# A minibinder against a Microcystis peptidase

The surface in question belonged to peptidase S1 and S6 chymotrypsin/Hap from Microcystis aeruginosa. It took in the target's N-terminal segment and a largely hydrophobic stretch of strands, loops and helix beside it. The binder was a 69-residue miniprotein.

Target sequence: MVASLEFSVVRIYKQRKNKDDKIEIVGAGFLISSEYLITCAHVVNESLGLVLTSAEKPTDIIECDFPIIASGASLEATVEVWYPVKFKSNDPQDIAILKLKDSVPSQAQPVSLITSKIYFRRS

Starting binder: MAEYRSAKVEISGVVRPDGSRYSRITVERIRRRGRRRRRTVVAELESDDEELVRLVADHLVRVLAFIDQ

Predicted starting complex, target first:
């Protein structure tokens, strides 16, 4: 079965002081369950105006939306699991798991890629 | 048994019959059966939003690398 990413893709916003401020996008993420997203730690840091490699787990709210199925309907999330960028390390790095505070759009579908082993190649 | 990377992410441009364009991401799984390899597409995204496609592809690569640790 081929999974369509359109129902799983999330955009991560640059932090806003007010919800009617202009939306700026700093990165992408993916829904991995009914209430959890996965993204890169450097995207979260950029969202918060921090150094991209900042190691401290952020506690601020992260805003996002589902750009294809519910563009502009912003949701709030917090960092649940934090793997910051680590230089010269084989440990897991540059990943953040976010917990949504809001219900996802009814069309949202978690991405089903979790057990695949992956080879990256550019053609 | 250790299994190395088994998926490939590609971005391609697609031209519609009317000349308009969109971008497509495909994720293929490479599966080993003995000494043979099979490729199956396991995920895809098609969008006119070129910036969204680039962000998705870039961060999908990093997310998939994490899963493959």
């Amino acid at each position: 079965m081929v999974a369509s990413l359109e129902f799983s893709v999330v955009r991560i916003y640059k932090q806003r002081k007010n919800k009617d401020d202009k939306i700026e996008i700093v990165g992408a993420g993916f829904l991995i369950s009914s209430e959890y997203l996965i993204t890169c730690a450097h995207v979260v840091n950029e969202s918060l105006g921090l150094v991209l490699t900042s190691a401290e787990k952020p506690t601020d709210i992260i805003e996002c939306d589902f750009p294809i199925i519910a563009s502009g309907a912003s949701l709030e999330a917090t960092v649940e699991v934090w793997y910051p960028v680590k230089f010269k390390s084989n440990d897991p790095q540059d990943i953040a798991i976010l917990k949504l505070k809001d219900s996802v759009p009814s069309q949202a579908q978690p991405v089903s890629l979790i057990t695949s082993k992956i080879y990256f190649r550019r053609s | 048994m250790a299994e190395y990377r088994s998926a490939k992410v590609e971005i391609s441009g697609v031209v519609r019959p009317d000349g308009s364009r969109y971008s497509r991401i495909t994720v293929e799984r490479i599966r080993r059966r003995g000494r043979r390899r099979r490729r199956t597409v396991v995920a895809e995204l098609e969008s006119d939003d070129e910036e969204l496609v680039r962000l998705v592809a870039d961060h999908l690569v990093r997310v998939l690398a994490f899963i493959d640790q």

At the outset, the binder's third strand paired with the backbone of target Ala3 and Leu5, while its helix lay across target Gly27, Ala28, Phe30 and Ile38. All structures and outcomes here came from computational prediction, with nothing measured at the bench. Each trial mutated the current lead, the best binder so far, and was compared with it.

## The helix end and the binder's N-terminus

The first trial changed leucine 64 to phenylalanine, where the leucine had just grazed target Leu113. The mutation weakened the predicted interaction. No reliable pose emerged, so the contacts offered no explanation.

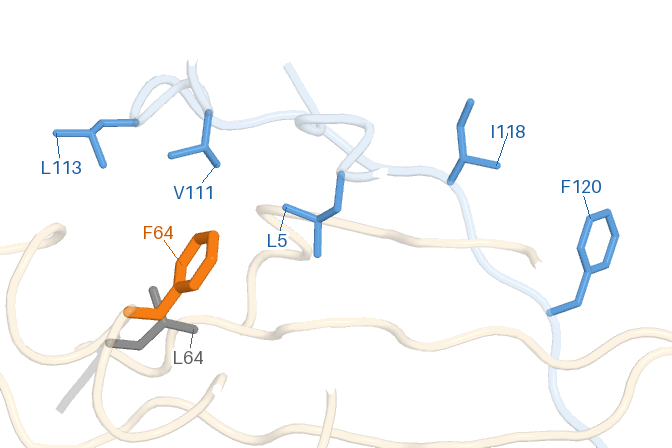
Leucine 64 to phenylalanine near target Leu5, Leu113 and Ile118, with the old side chain gray, the new one orange and target residues blue. Here and below, any dashes link polar atoms that lie close in one sampled model; the text follows the consensus of the predictions, so the two can differ.

Next came alanine 65 to valine, at a helix position without stable target contact. The modelled binder was no more or less sticky. Valine also made no lasting contact, which probably explained the indifference.

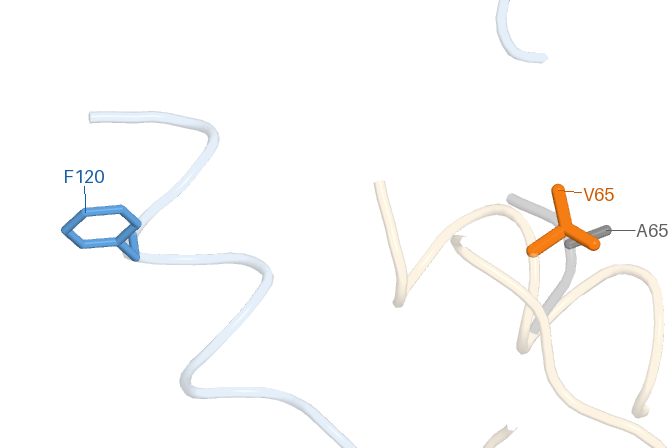
Alanine 65 to valine, with target Phe120.

Arginine 5 to aspartate altered a loop residue that brushed target Phe120. This was predicted to be binding-neutral. The faint contact vanished, and neither it nor the positive charge seemed to matter.

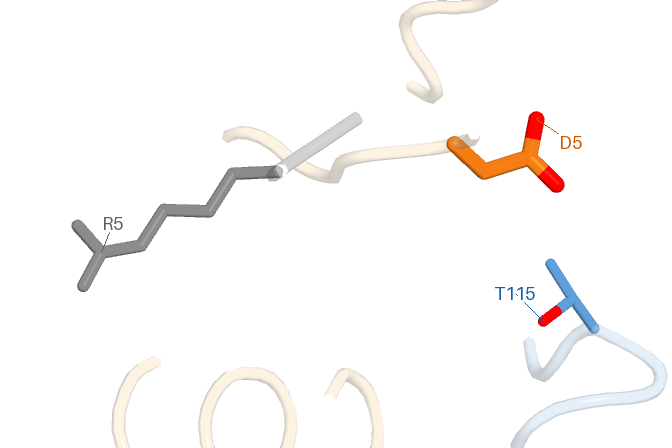
Arginine 5 to aspartate near target Thr115, with the old binder laid onto the new pose.

Valine 9 to isoleucine enlarged a first-strand residue that had no consistent hold on the target. Computed affinity fell relative to the current lead. The complex could not be placed with confidence, leaving the cause unclear.

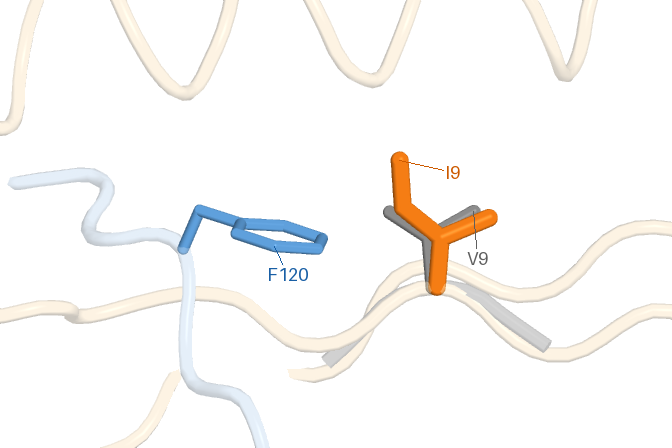
Valine 9 to isoleucine, with target Phe120.

## The strand pairing

Leucine 45 to methionine changed a third-strand residue resting against target Leu5 and Glu6. Predicted affinity went up, and this became the current lead. Methionine kept those neighbours and added target Val9 and Ile68, suggesting that its longer, flexible chain reached hydrophobic surface the leucine had missed.

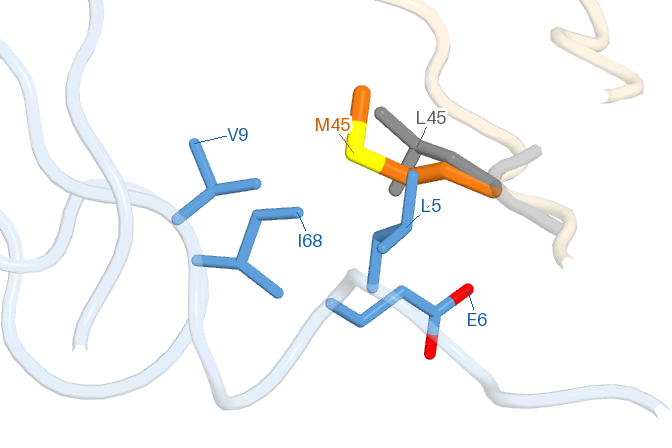
Leucine 45 to methionine among target Leu5, Glu6, Val9 and Ile68.

The following trial changed alanine 43 to proline, where the alanine sat against target Ala3 and Leu5. In predicted binding, this was a step backward. Proline only skimmed target Val2 and Ala3. Binder Val42 lost its backbone hydrogen bond to target Ala3, and binder Val41 and Glu44 left target Val2. Proline's constrained backbone probably distorted the strand, outweighing new contacts along the helix.

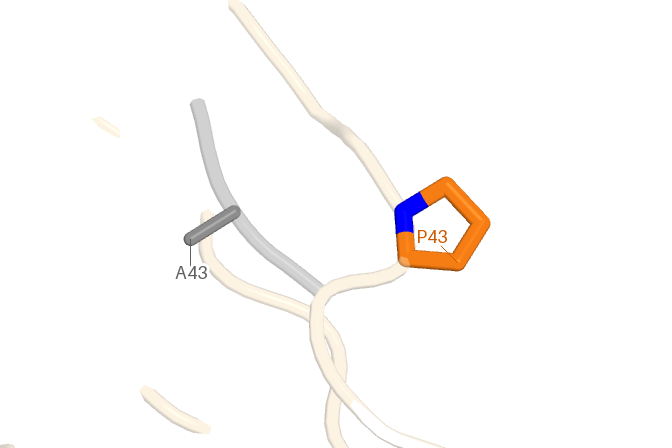
Alanine 43 to proline, with the old binder laid onto the new pose and no target residue near enough to draw.

## The helix face

Valine 56 to alanine trimmed a side chain lying on target Val9 and Phe30. The predicted interaction was essentially unchanged. Alanine kept only the Phe30 contact, and binder Val63 lost its own contact with that ring, so bulk here appeared dispensable.

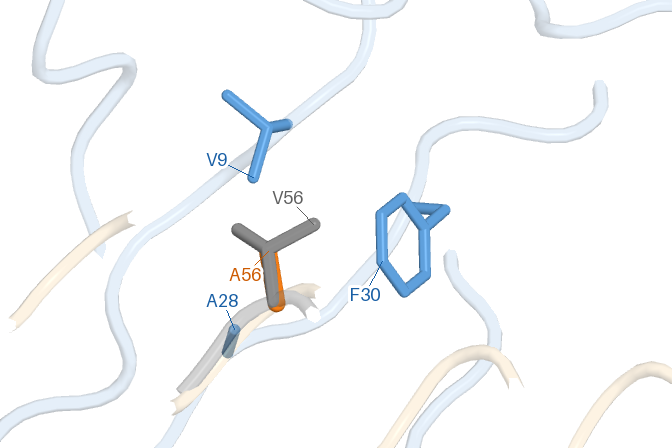
Valine 56 to alanine beside target Val9, Ala28 and Phe30.

Glutamate 51 to arginine reversed a charge that had no regular partner on the target. It made the modelled binder stickier and was carried forward. Arginine hydrogen-bonded to the backbone of target Ile25, plausibly anchoring this end of the helix through a long donor side chain. Binder Gln69 also settled against target Pro92.

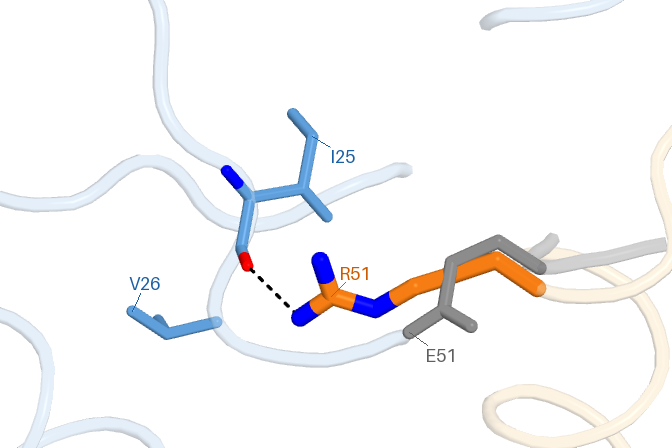
Glutamate 51 to arginine, with target Ile25 and Val26.

One trial combined leucine 55 to methionine with valine 63 to isoleucine. The leucine had covered target Gly27, and the valine target Phe30, Ile38 and Ile114. For this binder, the pair was neutral in the prediction. Methionine added target Ile25 and isoleucine added target Ile95, but the wider coverage brought no evident benefit.

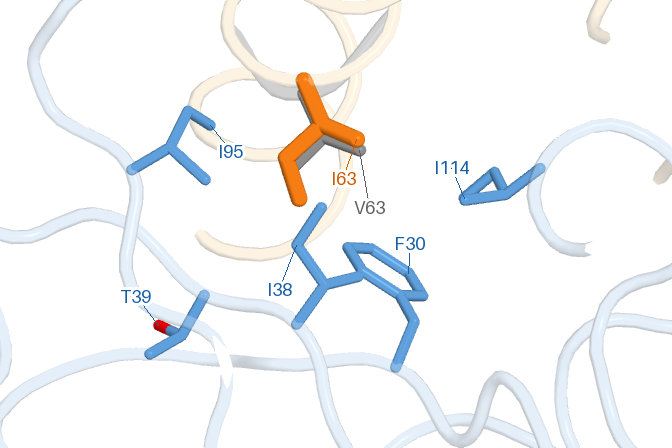
Valine 63 to isoleucine among target Phe30, Ile38, Ile95 and Ile114.

## Strand and helix over the hydrophobic patch

Glutamate 44 to valine came with histidine 59 to alanine. The glutamate had touched target Val2 and formed backbone hydrogen bonds with target Ala3 and Leu5. The histidine had met target Gly27, Cys40 and Val43 and hydrogen-bonded to the target's Ala28 backbone. Expected affinity rose, making this the current lead.

Valine preserved the strand contacts, alanine sat on target Ala28 and Phe30, and binder Leu60 reached target Leu5, although binder Met45 lost target Ile68 and binder Gln69 lost target Pro92. Valine's preference for strands or a closer helix fit might have been responsible, but neither mutation was tested alone.

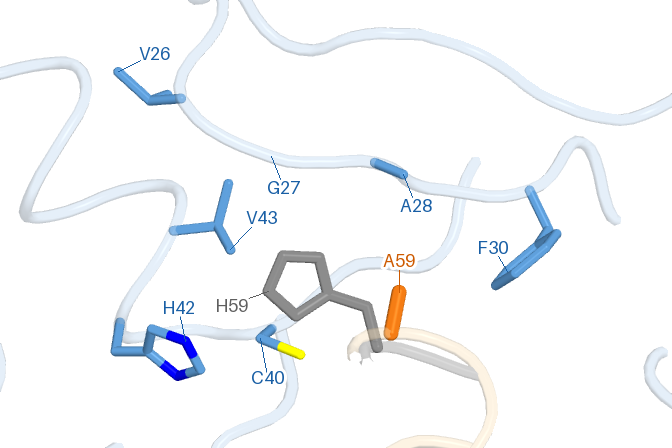
Histidine 59 to alanine near target Gly27, Ala28, Phe30 and Cys40.

Leucine 55 to glutamate was paired with leucine 60 to isoleucine. The former leucine lay on target Gly27, the latter on target Leu5 and Phe30. Predicted affinity went down sharply. Glutamate stayed on Gly27, but isoleucine lost Leu5, and binder Ala59, Val63 and Phe66 also shed contacts. A charge against nonpolar surface, a beta-branched residue in the helix, or both could have been the cause.

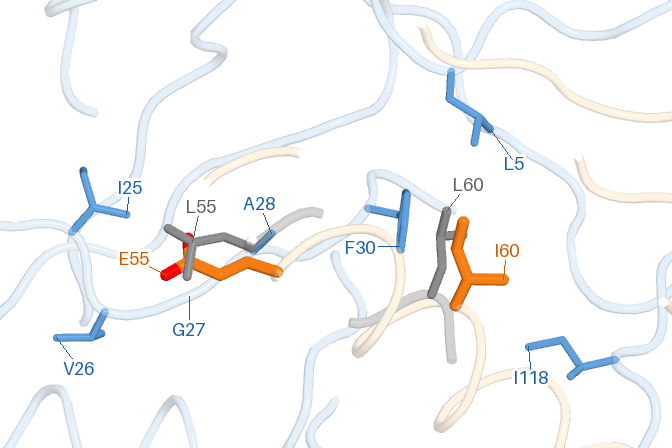
Leucine 55 to glutamate and leucine 60 to isoleucine, with target Leu5, Gly27 and Phe30.

Glutamate 46 to lysine changed a residue whose backbone hydrogen-bonded to target Glu6. In modelled binding, it was neither a gain nor a loss. Lysine kept that bond, which did not depend on the side chain, and formed no salt bridge despite its complementary charge.

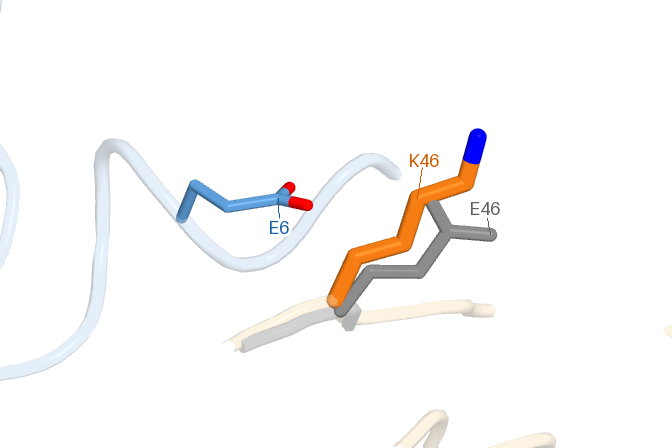
Leucine-adjacent strand position 46, glutamate to lysine, with target Glu6.

Leucine 60 to histidine again changed the residue touching target Leu5 and Phe30. It greatly weakened the predicted interaction. Histidine kept both neighbours and reached target Ile114, but a polar ring was probably costly in such greasy surroundings.

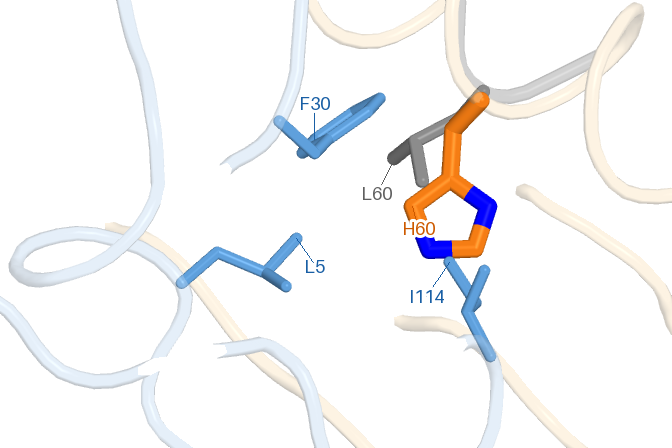
Leucine 60 to histidine among target Leu5, Phe30 and Ile114.

Leucine 60 to phenylalanine put a nonpolar ring against the same target residues. The modelled binder became less sticky, though the drop was smaller than with histidine. Phenylalanine also added target Ile114, so the site seemed to need leucine's shape as well as its hydrophobicity.

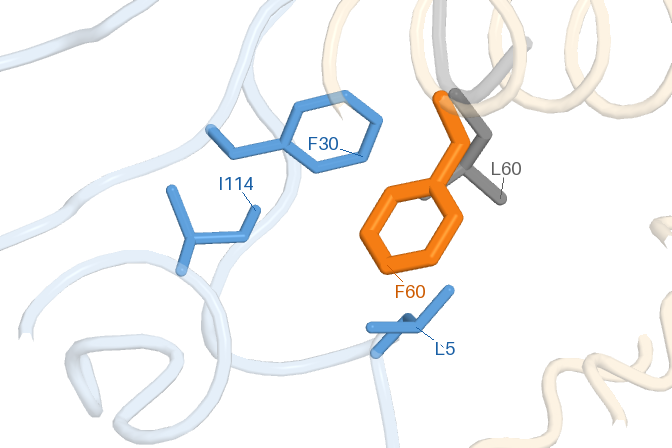
Leucine 60 to phenylalanine among target Leu5, Phe30 and Ile114.

## The margins of the patch

Valine 44 to leucine accompanied phenylalanine 66 to threonine. The valine had touched target Val2 from the paired strand, and the phenylalanine had nestled among target Tyr83, Pro92 and Ile95. Together they were predicted to hinder binding, and the pose shifted. Leucine kept the backbone bonds but lost Val2, while threonine lost Tyr83 and hydrogen-bonded to the backbone of target Gln93. Either loss of packing could have mattered.

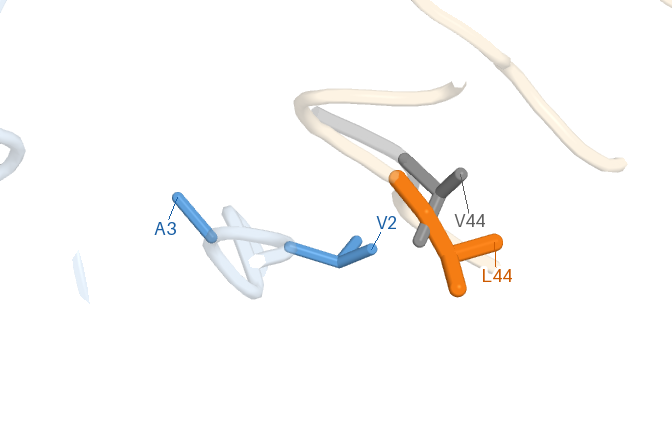
Valine 44 to leucine, with target Val2 and Ala3.

Valine 63 to isoleucine returned alone, at the position touching target Phe30, Ile38 and Ile114. Computed affinity stayed level with the current lead. Isoleucine again reached target Ile95, while binder Ala59 lost target Phe30. The site apparently accepted either branched side chain.

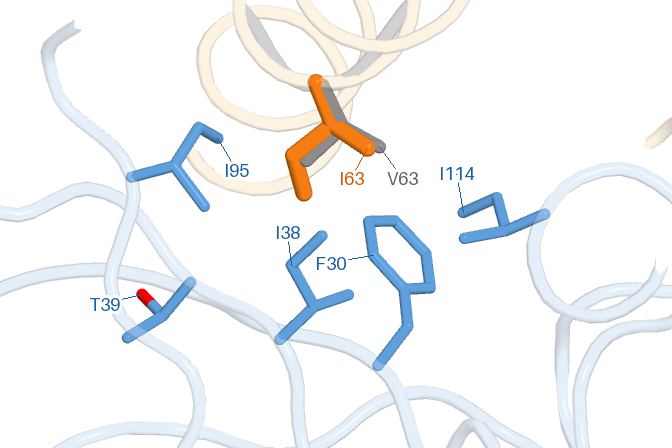
Valine 63 to isoleucine among target Phe30, Ile38, Ile95 and Ile114.

Arginine 51 to lysine was combined with leucine 60 to phenylalanine. The arginine had bonded to the backbone of target Ile25, and the leucine had lain on target Leu5 and Phe30. Predicted affinity dropped steeply. Phenylalanine retained those contacts, but lysine found no steady partner. Since phenylalanine alone had cost less, arginine's hydrogen bond probably provided something that positive charge could not.

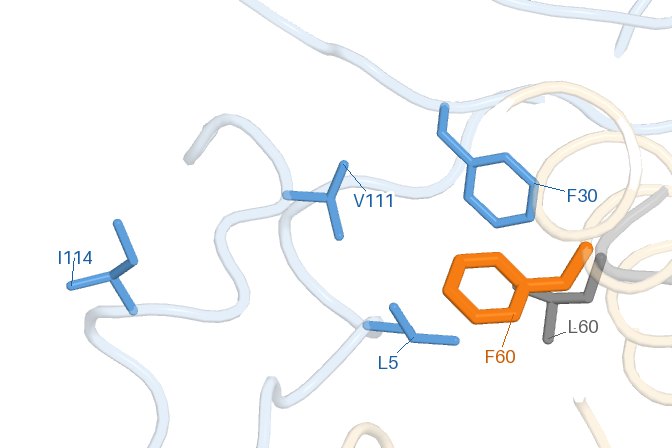
Leucine 60 to phenylalanine near target Leu5, Phe30, Val111 and Ile114.

Alanine 7 to histidine came with valine 56 to alanine. Binder Ala7 had made no stable target contact, while binder Val56 touched target Val9, Ala28 and Phe30. In predicted binding, the pair was an improvement and was kept.

Histidine lightly brushed target Leu113 and Lys117, alanine only grazed the valine's former partners, and binder Met45 regained target Val9. Binder Ala59 and Val63 both left target Phe30. The alanine mutation had been neutral on an earlier lead, but histidine was never tested alone, and these contacts did not clearly explain the gain.

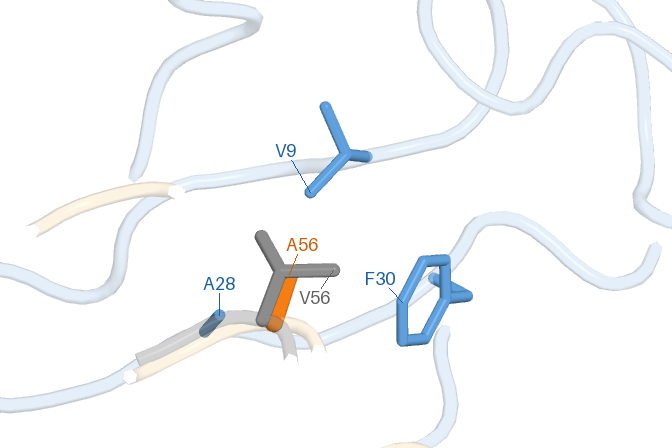
Valine 56 to alanine beside target Val9, Ala28 and Phe30.

## What this surface wants

That last variant was the best overall, with a confidently modelled interface and far better predicted binding than the start. It carried His7, Val44, Met45, Arg51, Ala56 and Ala59.

Final binder: MAEYRSHKVEISGVVRPDGSRYSRITVERIRRRGRRRRRTVVAVMESDDERLVRLAADALVRVLAFIDQ

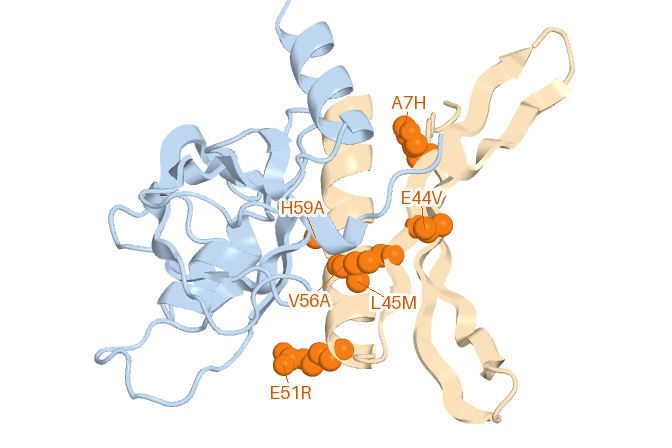
The final complex, with the target pale blue, the binder pale orange and side chains that differ from the start as orange spheres.

The predictions favored an intact binder strand paired with target Ala3 and Leu5, with methionine at binder position 45 reaching target Val9. On the binder helix, they favored arginine at 51 for the target's Ile25 backbone and leucine at 60 against target Leu5 and Phe30. Position 63 took valine or isoleucine, and position 56 tolerated alanine. Binder Val44, Ala59 and His7 were supported only in combinations, as was keeping binder Leu55 and the aromatic Phe66.

The predictions argued against proline at binder position 43, rings at 60, phenylalanine at 64 and isoleucine at 9, and less directly against lysine at 51. Charge reversals at binder positions 5 and 46 offered nothing, and extra contacts alone were a poor guide to predicted affinity.